# Designing a nanobody against a bacterial XRE family regulator

The target was a bacterial XRE family transcriptional regulator: MSVSYKKLWIHLIEKNMKRTDLIKLTGITSNTLANMGKDEYISMKNLERICKAMNLTPSDILEFVED

Starting nanobody (numbered sequentially, like the target): QVQLQESGGGLVQAGGSLRLSCAASGTIVSINPMGWYRQAPGKQREWVAGILISGRITYADFVKGRFTISRDNAKNTVFLQMNSLKPEDTAVYYCNRLFTSRGSSASPWGKGTQVTVSS

Modelled complex:
Amino acid sequence: MSVSYKKLWIHLIEKNMKRTDLIKLTGITSNTLANMGKDEYISMKNLERICKAMNLTPSDILEFVED
Amino acid sequence: QVQLQESGGGLVQAGGSLRLSCAASGTIVSINPMGWYRQAPGKQREWVAGILISGRITYADFVKGRFTISRDNAKNTVFLQMNSLKPEDTAVYYCNRLFTSRGSSASPWGKGTQVTVSS
């Protein structure tokens, strides 16, 4: 099992946003954003920040995928 | 619990201008990224413009500099200045959070405001 943030990137593309816009929008760090770009796990706290700032649920942000 | 009320639509000739307003109940505008959408008859609702909490603004490609989104946080209101209007801009215009979800956090859509552009 691994994680994919493809859903999140699609949300940003659909609104002509850059991934770096997430930093000011959600309060995540540039390191967290870089880790998400590599499809690495993030803390539940960072997931909460993204969900609250974007008014999205976790299922709108990520999915677990088979290796 | 959030209520959105769009206004400022109407009938205008091509090349004309309109200014749309979106009044929200509560403090949604200052703490959320906000957007304008439109839906023409027989088409899916499409995103038009967005404004982030930081003030960064994005537009759909078809806007091509003709529209300007803005907000007044004190009045909890979002605006869309629409210039150089074309008949293909004819649609019902809606405001909402920039990201809409079907989950428990989903924002209800308002009634919208009709924009009709005659040739």
């Amino acid at each position: 099992m691994s994680v994919s943030y493809k859903k999140l990137w699609i949300h940003l593309i659909e609104k002509n946003m850059k991934r770096t816009d997430l930093i000011k929008l959600t309060g995540i760090t540039s390191n967290t954003l870089a880790n998400m770009g590599k499809d690495e796990y993030i803390s539940m706290k960072n997931l909460e920040r993204i969900c609250k700032a974007m008014n999205l649920t976790p299922s709108d942000i990520l999915e677990f995928v088979e290796d | 619990q959030v209520q959105l009320q769009e206004s400022g639509g109407g009938l205008v000739q091509a090349g004309g201008s309109l200014r749309l307003s979106c009044a929200a109940s509560g403090t949604i505008v200052s703490i959320n990224p906000m957007g304008w959408y439109r839906q023409a008859p027989g088409k899916q609702r499409e995103w038009v413009a967005g404004i982030l909490i930081s003030g960064r603004i994005t537009y759909a490609d078809f806007v091509k500099g003709r529209f300007t989104i803005s907000r007044d946080n004190a009045k909890n209101t979002v605006f869309l200045q629409m210039n150089s209007l074309k008949p293909e801009d004819t649609a019902v215009y809606y405001c909402n959070r920039l990201f809409t979800s079907r989950g428990s956090s989903a924002s209800p859509w308002g009634k919208g405001t009709q924009v009709t552009v005659s040739s």

All structures and outcomes here are computed predictions, and none has been tested experimentally.

## Trial 1

S54N + S104E was predicted to impair binding severely. Binder S54 (CDR2) had only grazed target K24, and S104 (CDR3) had no stable partner. The variant could not be placed reliably, a result those sparse contacts did not explain.

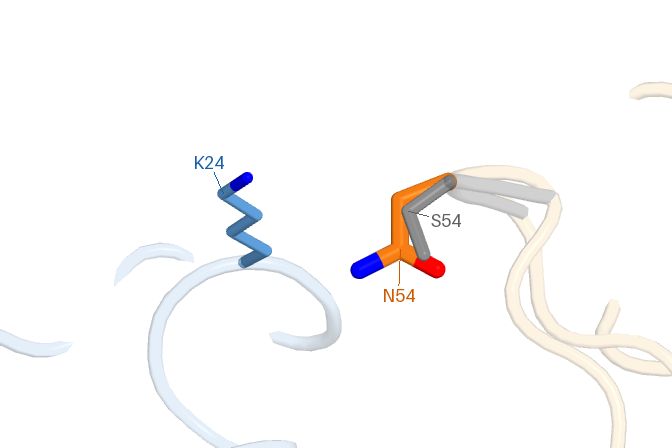
S54N overlaid on the earlier pose, with the old side chain gray, the new one orange and target K24 blue. Only one of the repeated predictions is pictured each time, with dashes for its possible hydrogen bonds; the text counts only contacts that most of the models share.

## Trial 2

T58A + S101P + S107T came out far behind in the prediction. Binder T58 (CDR2) had hydrogen-bonded to target K15's backbone, and S101 (CDR3) to target D60. Both hydroxyls were gone and the nanobody shifted, leaving A58 against target K24 and L25 and P101 against target L56.

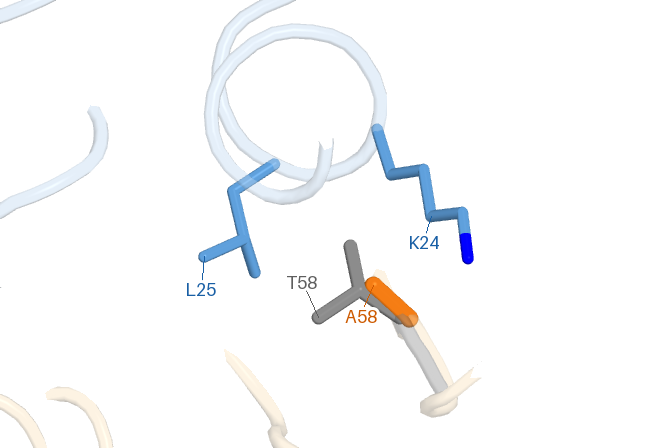
T58A with target K24 and L25, the old binder overlaid on the new pose.

## Trial 3

With I57T + T58V + S107D, the modelled interface deteriorated sharply. Valine resembles threonine in shape but cannot hydrogen-bond. The nanobody again slid, putting V58 on target K24 and L25 and pulling framework W47 off target K15 and N16. Binder positions 57 and 107 made no lasting contact.

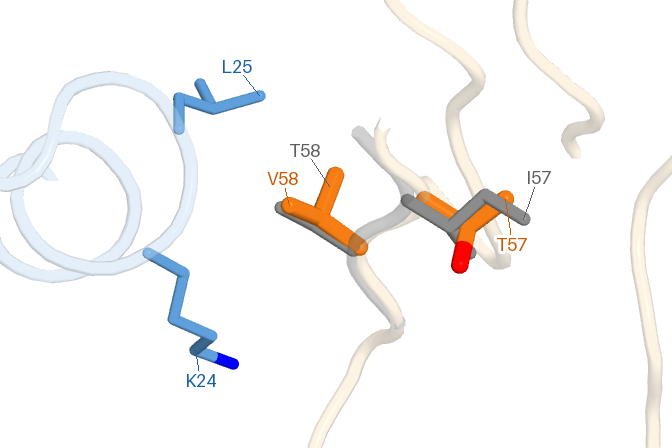
T58V and I57T with target K24 and L25, the old binder overlaid on the new pose.

## Trial 4

R56H + G103S + S107D was expected to reduce affinity. Binder R56 (CDR2) had packed against target D21 and formed a salt bridge with it, whereas the shorter, mostly neutral histidine hardly reached it. Binder L52 also lost D21, and S103 only brushed target S59 and D60.

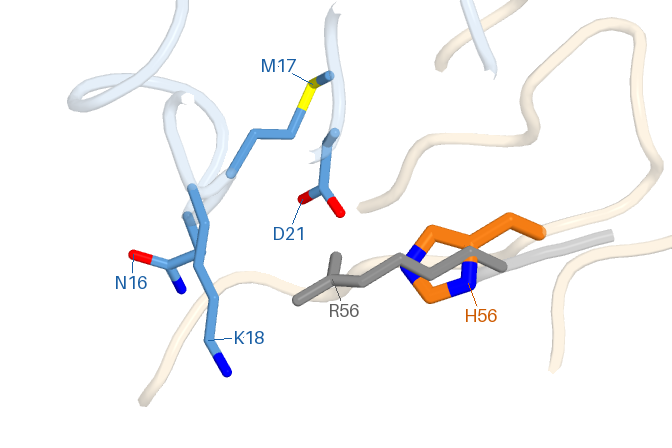
R56H near target K18 and D21.

## Trial 5

F99M + S105T was predicted to impair binding greatly, and no credible pose emerged. Binder F99 (CDR3) had nestled among target H11, K15, M17, M54 and L56, while S105 was peripheral. Flexible methionine probably filled this largely hydrophobic pocket less well than a flat ring.

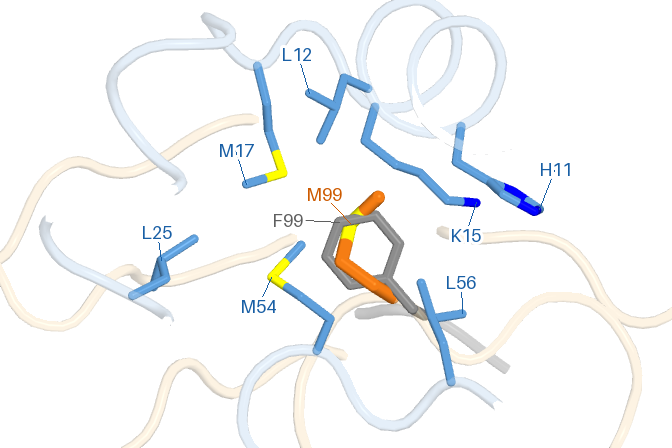
F99M among target H11, K15, M17, M54 and L56.

## Trial 6

R56K + F99L + T100L fell far behind in the prediction, with no dependable placement. Lysine kept the charge that had faced target D21, and binder T100 had made little contact. The smaller leucine at 99 was a plausible cause, though it was not tested alone.

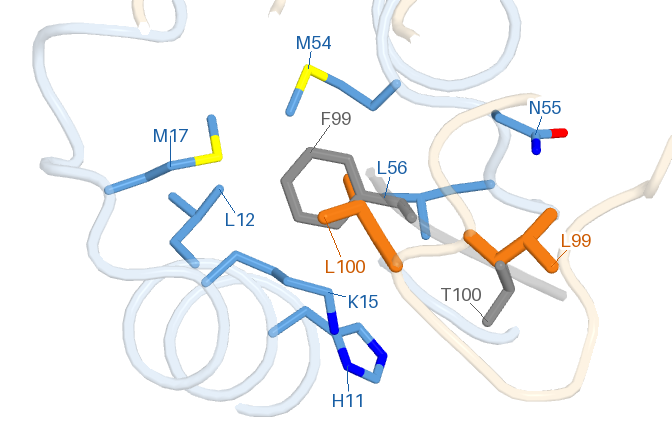
F99L and T100L near target H11, M54 and L56.

## Trial 7

The modelled interface deteriorated badly with R56K + T58V. In a shifted pose, binder K56 hydrogen-bonded to target K24's backbone instead of pairing with D21, and V58 lay on target K24 and L25. A small nonpolar residue at 58 had again accompanied this displacement.

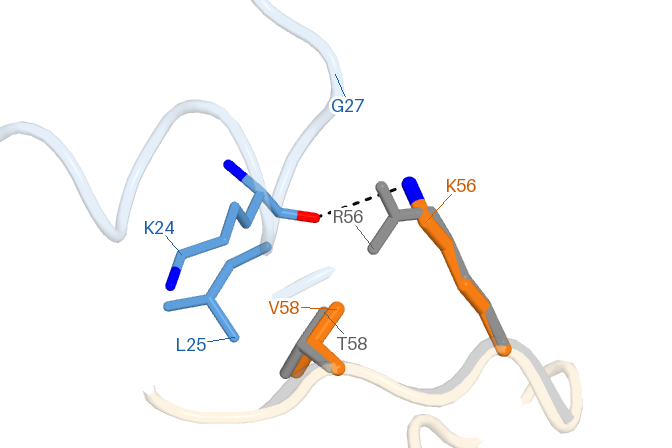
R56K and T58V with target K24 and L25, the old binder overlaid on the new pose.

## Trial 8

F99V + S101H was expected to reduce affinity drastically, and its pose was unresolved. Valine was probably too short for F99's pocket, while histidine replaced the compact serine that had bonded to target D60.

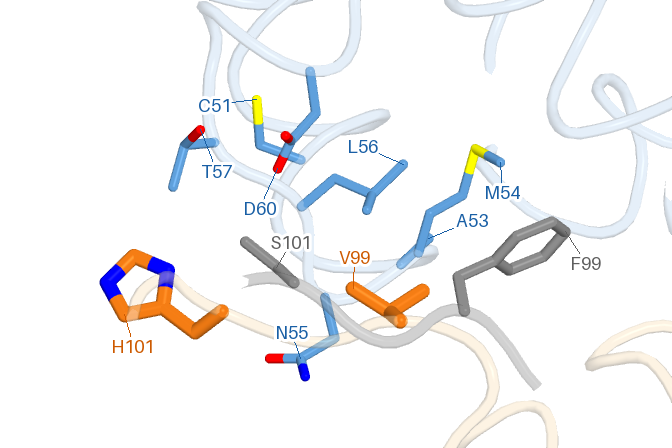
F99V and S101H overlaid on the earlier pose near target M54, L56 and D60.

## Trial 9

L98W + S101R came out far behind in the prediction, without a trustworthy pose. Binder L98 (CDR3) had held target K15 through packing and a backbone hydrogen bond. Arginine could in principle pair with target D60, but either larger side chain may have crowded the loop.

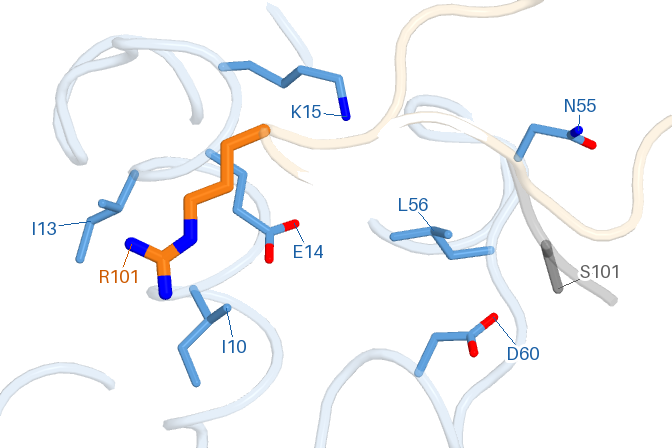
S101R overlaid on the earlier pose near target L56 and D60.

## Trial 10

For L52Y + T100S, binding was predicted to be heavily impaired, and no convincing complex formed. Binder L52 (CDR2) had rested against target M17 and D21, where tyrosine may have been too bulky. T100 had only skimmed target L56.

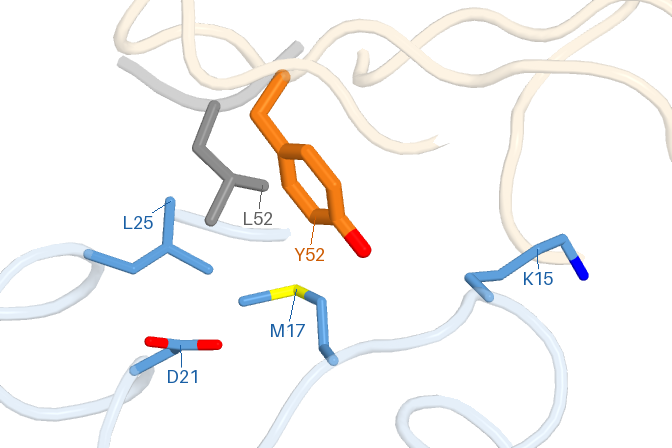
L52Y near target M17, D21 and L25.

## Trial 11

S54N + R56W was predicted to improve binding and became the best design so far. Binder W56 gave up the salt bridge but packed against target D21 and K24, while N54 lightly touched K24 and L25. In CDR1, N32 gained a hydrogen bond to target N55, and P33 moved from target L25 to M54.

The broad indole probably suited this helix surface, and it removed a positive charge near target K18. S54N had also appeared in trial 1, so its effect remained uncertain.

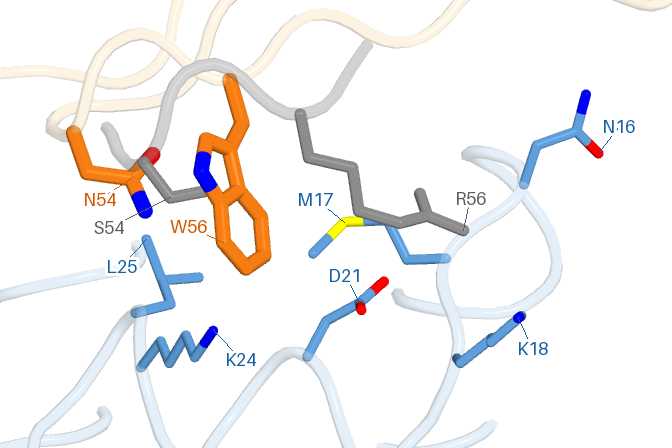
R56W and S54N with target K18, D21, K24 and L25.

## Trial 12

W56R + R97P, made on this new background, fell far behind in the prediction and could not be positioned reliably. It removed the tryptophan lying on target D21 and K24. Arginine at 56 had previously allowed a pose, so proline may have distorted the base of CDR3.

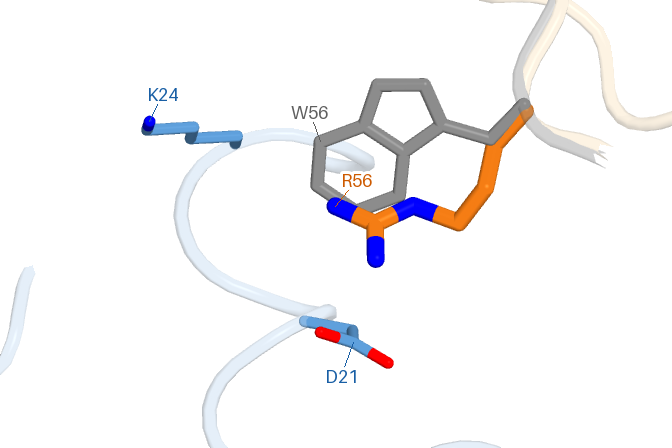
W56R overlaid on the earlier pose with target D21 and K24.

## Trial 13

A steep reduction in affinity was expected for L98D + S104R, which yielded no clear pose. Aspartate might seem a natural partner for target K15, but leucine had packed against that residue, and its nonpolar surface probably mattered more. Binder S104 had no regular contact to lose.

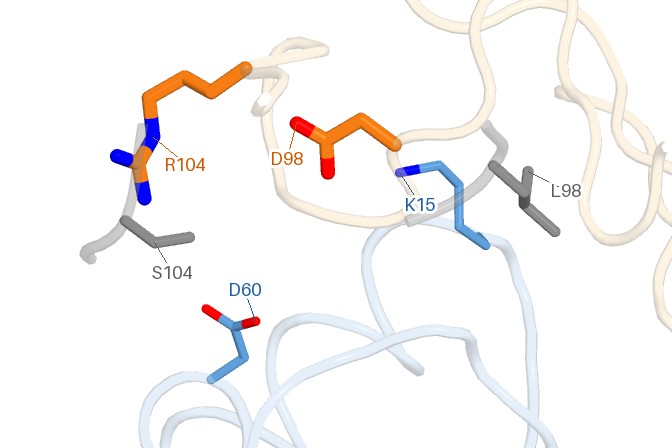
L98D and S104R overlaid on the earlier pose with target K15 and D60.

## Trial 14

With L52W + Y59N, the modelled interface deteriorated so far that no reliable pose remained. Binder L52 had by now settled against target M17 and L25, probably leaving too little room for tryptophan. Binder Y59 had bonded to target N16 through its backbone, which asparagine could in principle also do.

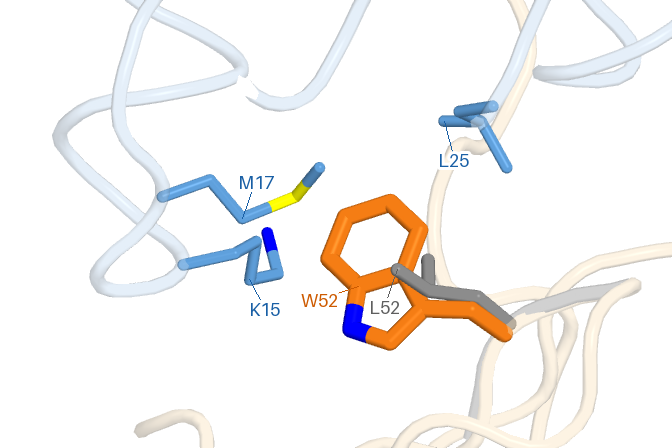
L52W overlaid on the earlier pose near target M17 and L25.

## Trial 15

N54F + S101K + S104N was predicted to impair binding substantially. Binder F54 packed on target K52, while N104 stayed unengaged. Despite its complementary charge, K101 only grazed target D60, so serine's hydrogen bond was lost with no salt bridge in return.

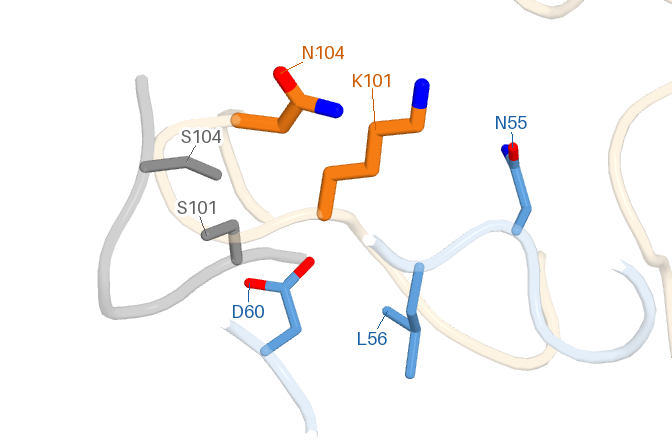
S101K and S104N near target N55, L56 and D60.

## Trial 16

L52R + G103E finished far behind in the prediction, with its placement uncertain. Arginine brought length and charge to the hydrophobic contact with target M17 and L25, probably a poor match. Binder G103 had lacked a consistent partner, though its flexibility may have mattered.

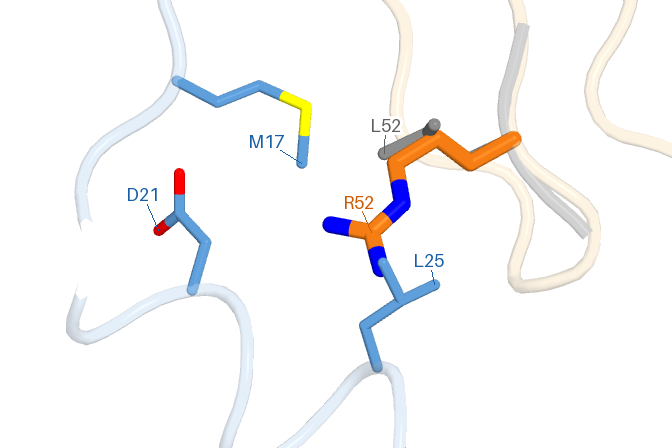
L52R overlaid on the earlier pose near target M17, D21 and L25.

## Trial 17

N32K + F99Y was expected to reduce affinity sharply and gave no credible pose. Lysine replaced the amide bonded to target N55, while tyrosine added a hydroxyl to the ring sitting among target M17, M54 and L56. Either could have been responsible.

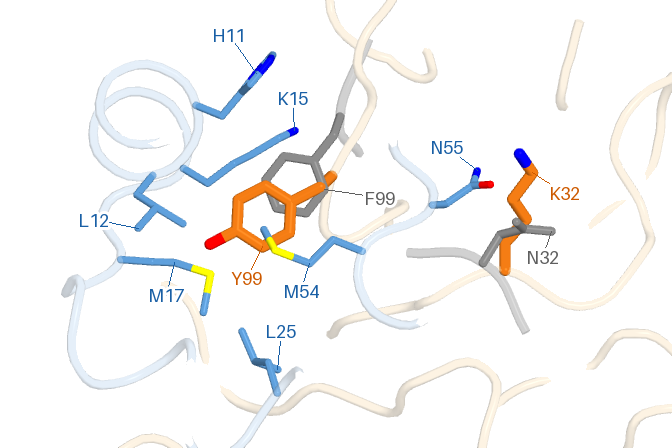
F99Y and N32K near target M17, M54 and N55.

## Trial 18

I57T + R102L + G103S was expected to enhance affinity and became the best design so far. Binder position 102 traded a salt bridge with target E14 for a backbone hydrogen bond to target D60, and S103 bonded to target T57. The binder's own T57 made no lasting contact.

CDR3 may have fitted better beside D60. However, I57T and G103S had each appeared in losing combinations, and no substitution was isolated.

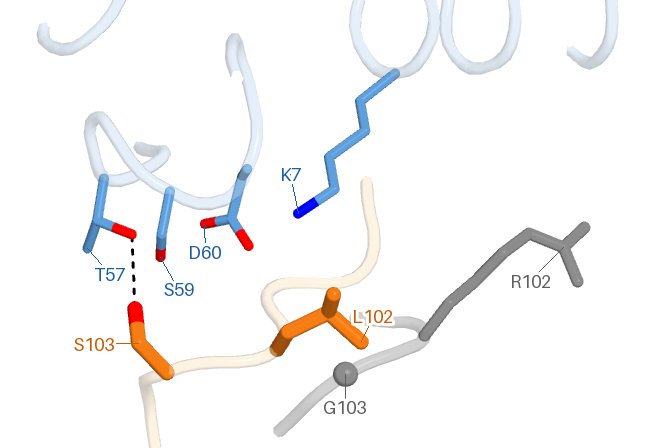
R102L and G103S near target T57 and D60, the old binder overlaid on the new pose.

## Trial 19

T58R + T100R came out ahead in the prediction and was kept. Binder R58 gave up threonine's bond to target K15's backbone, but packed on target M17 and formed a salt bridge with D21. Unlike alanine or valine, arginine offered both reach and a polar anchor. R100 only brushed target H11, making R58 the likelier contributor.

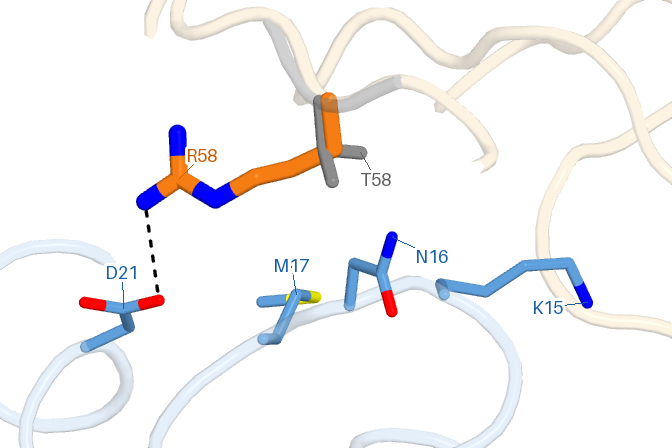
T58R with target K15, M17 and D21.

## What the predictions favor

The best design overall carried S54N + R56W + I57T + T58R + T100R + R102L + G103S. It came out far ahead of the start in the prediction, with a confidently modelled interface.

Final sequence: QVQLQESGGGLVQAGGSLRLSCAASGTIVSINPMGWYRQAPGKQREWVAGILINGWTRYADFVKGRFTISRDNAKNTVFLQMNSLKPEDTAVYYCNRLFRSLSSSASPWGKGTQVTVSS

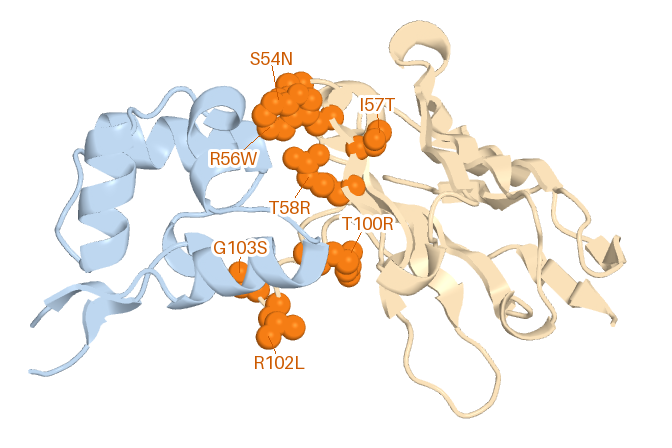
The final complex, with the target pale blue, the binder pale orange and substituted side chains as orange spheres.

Because substitutions always came in groups, the preferences at individual positions are inferences.

The predictions favor phenylalanine at binder 99, in the pocket lined by target H11, K15, M17, M54 and L56. They also favor leucine at 98 against target K15 and at 52 against target M17 and L25. Every variant that changed one of these lost its pose.

On the target's D21 helix, they favor tryptophan at binder 56 for packing and arginine at 58 for the salt bridge. Compact polar side chains suit binder 32 and 101, with asparagine bonding to target N55 and serine to target D60. Binder W47, the Y59 backbone and D61 hold target N16.

The predictions argue against small nonpolar residues at binder 58, bulky or charged replacements at 52 and 98, proline or larger residues at 101, and choosing a side chain for opposite charge alone.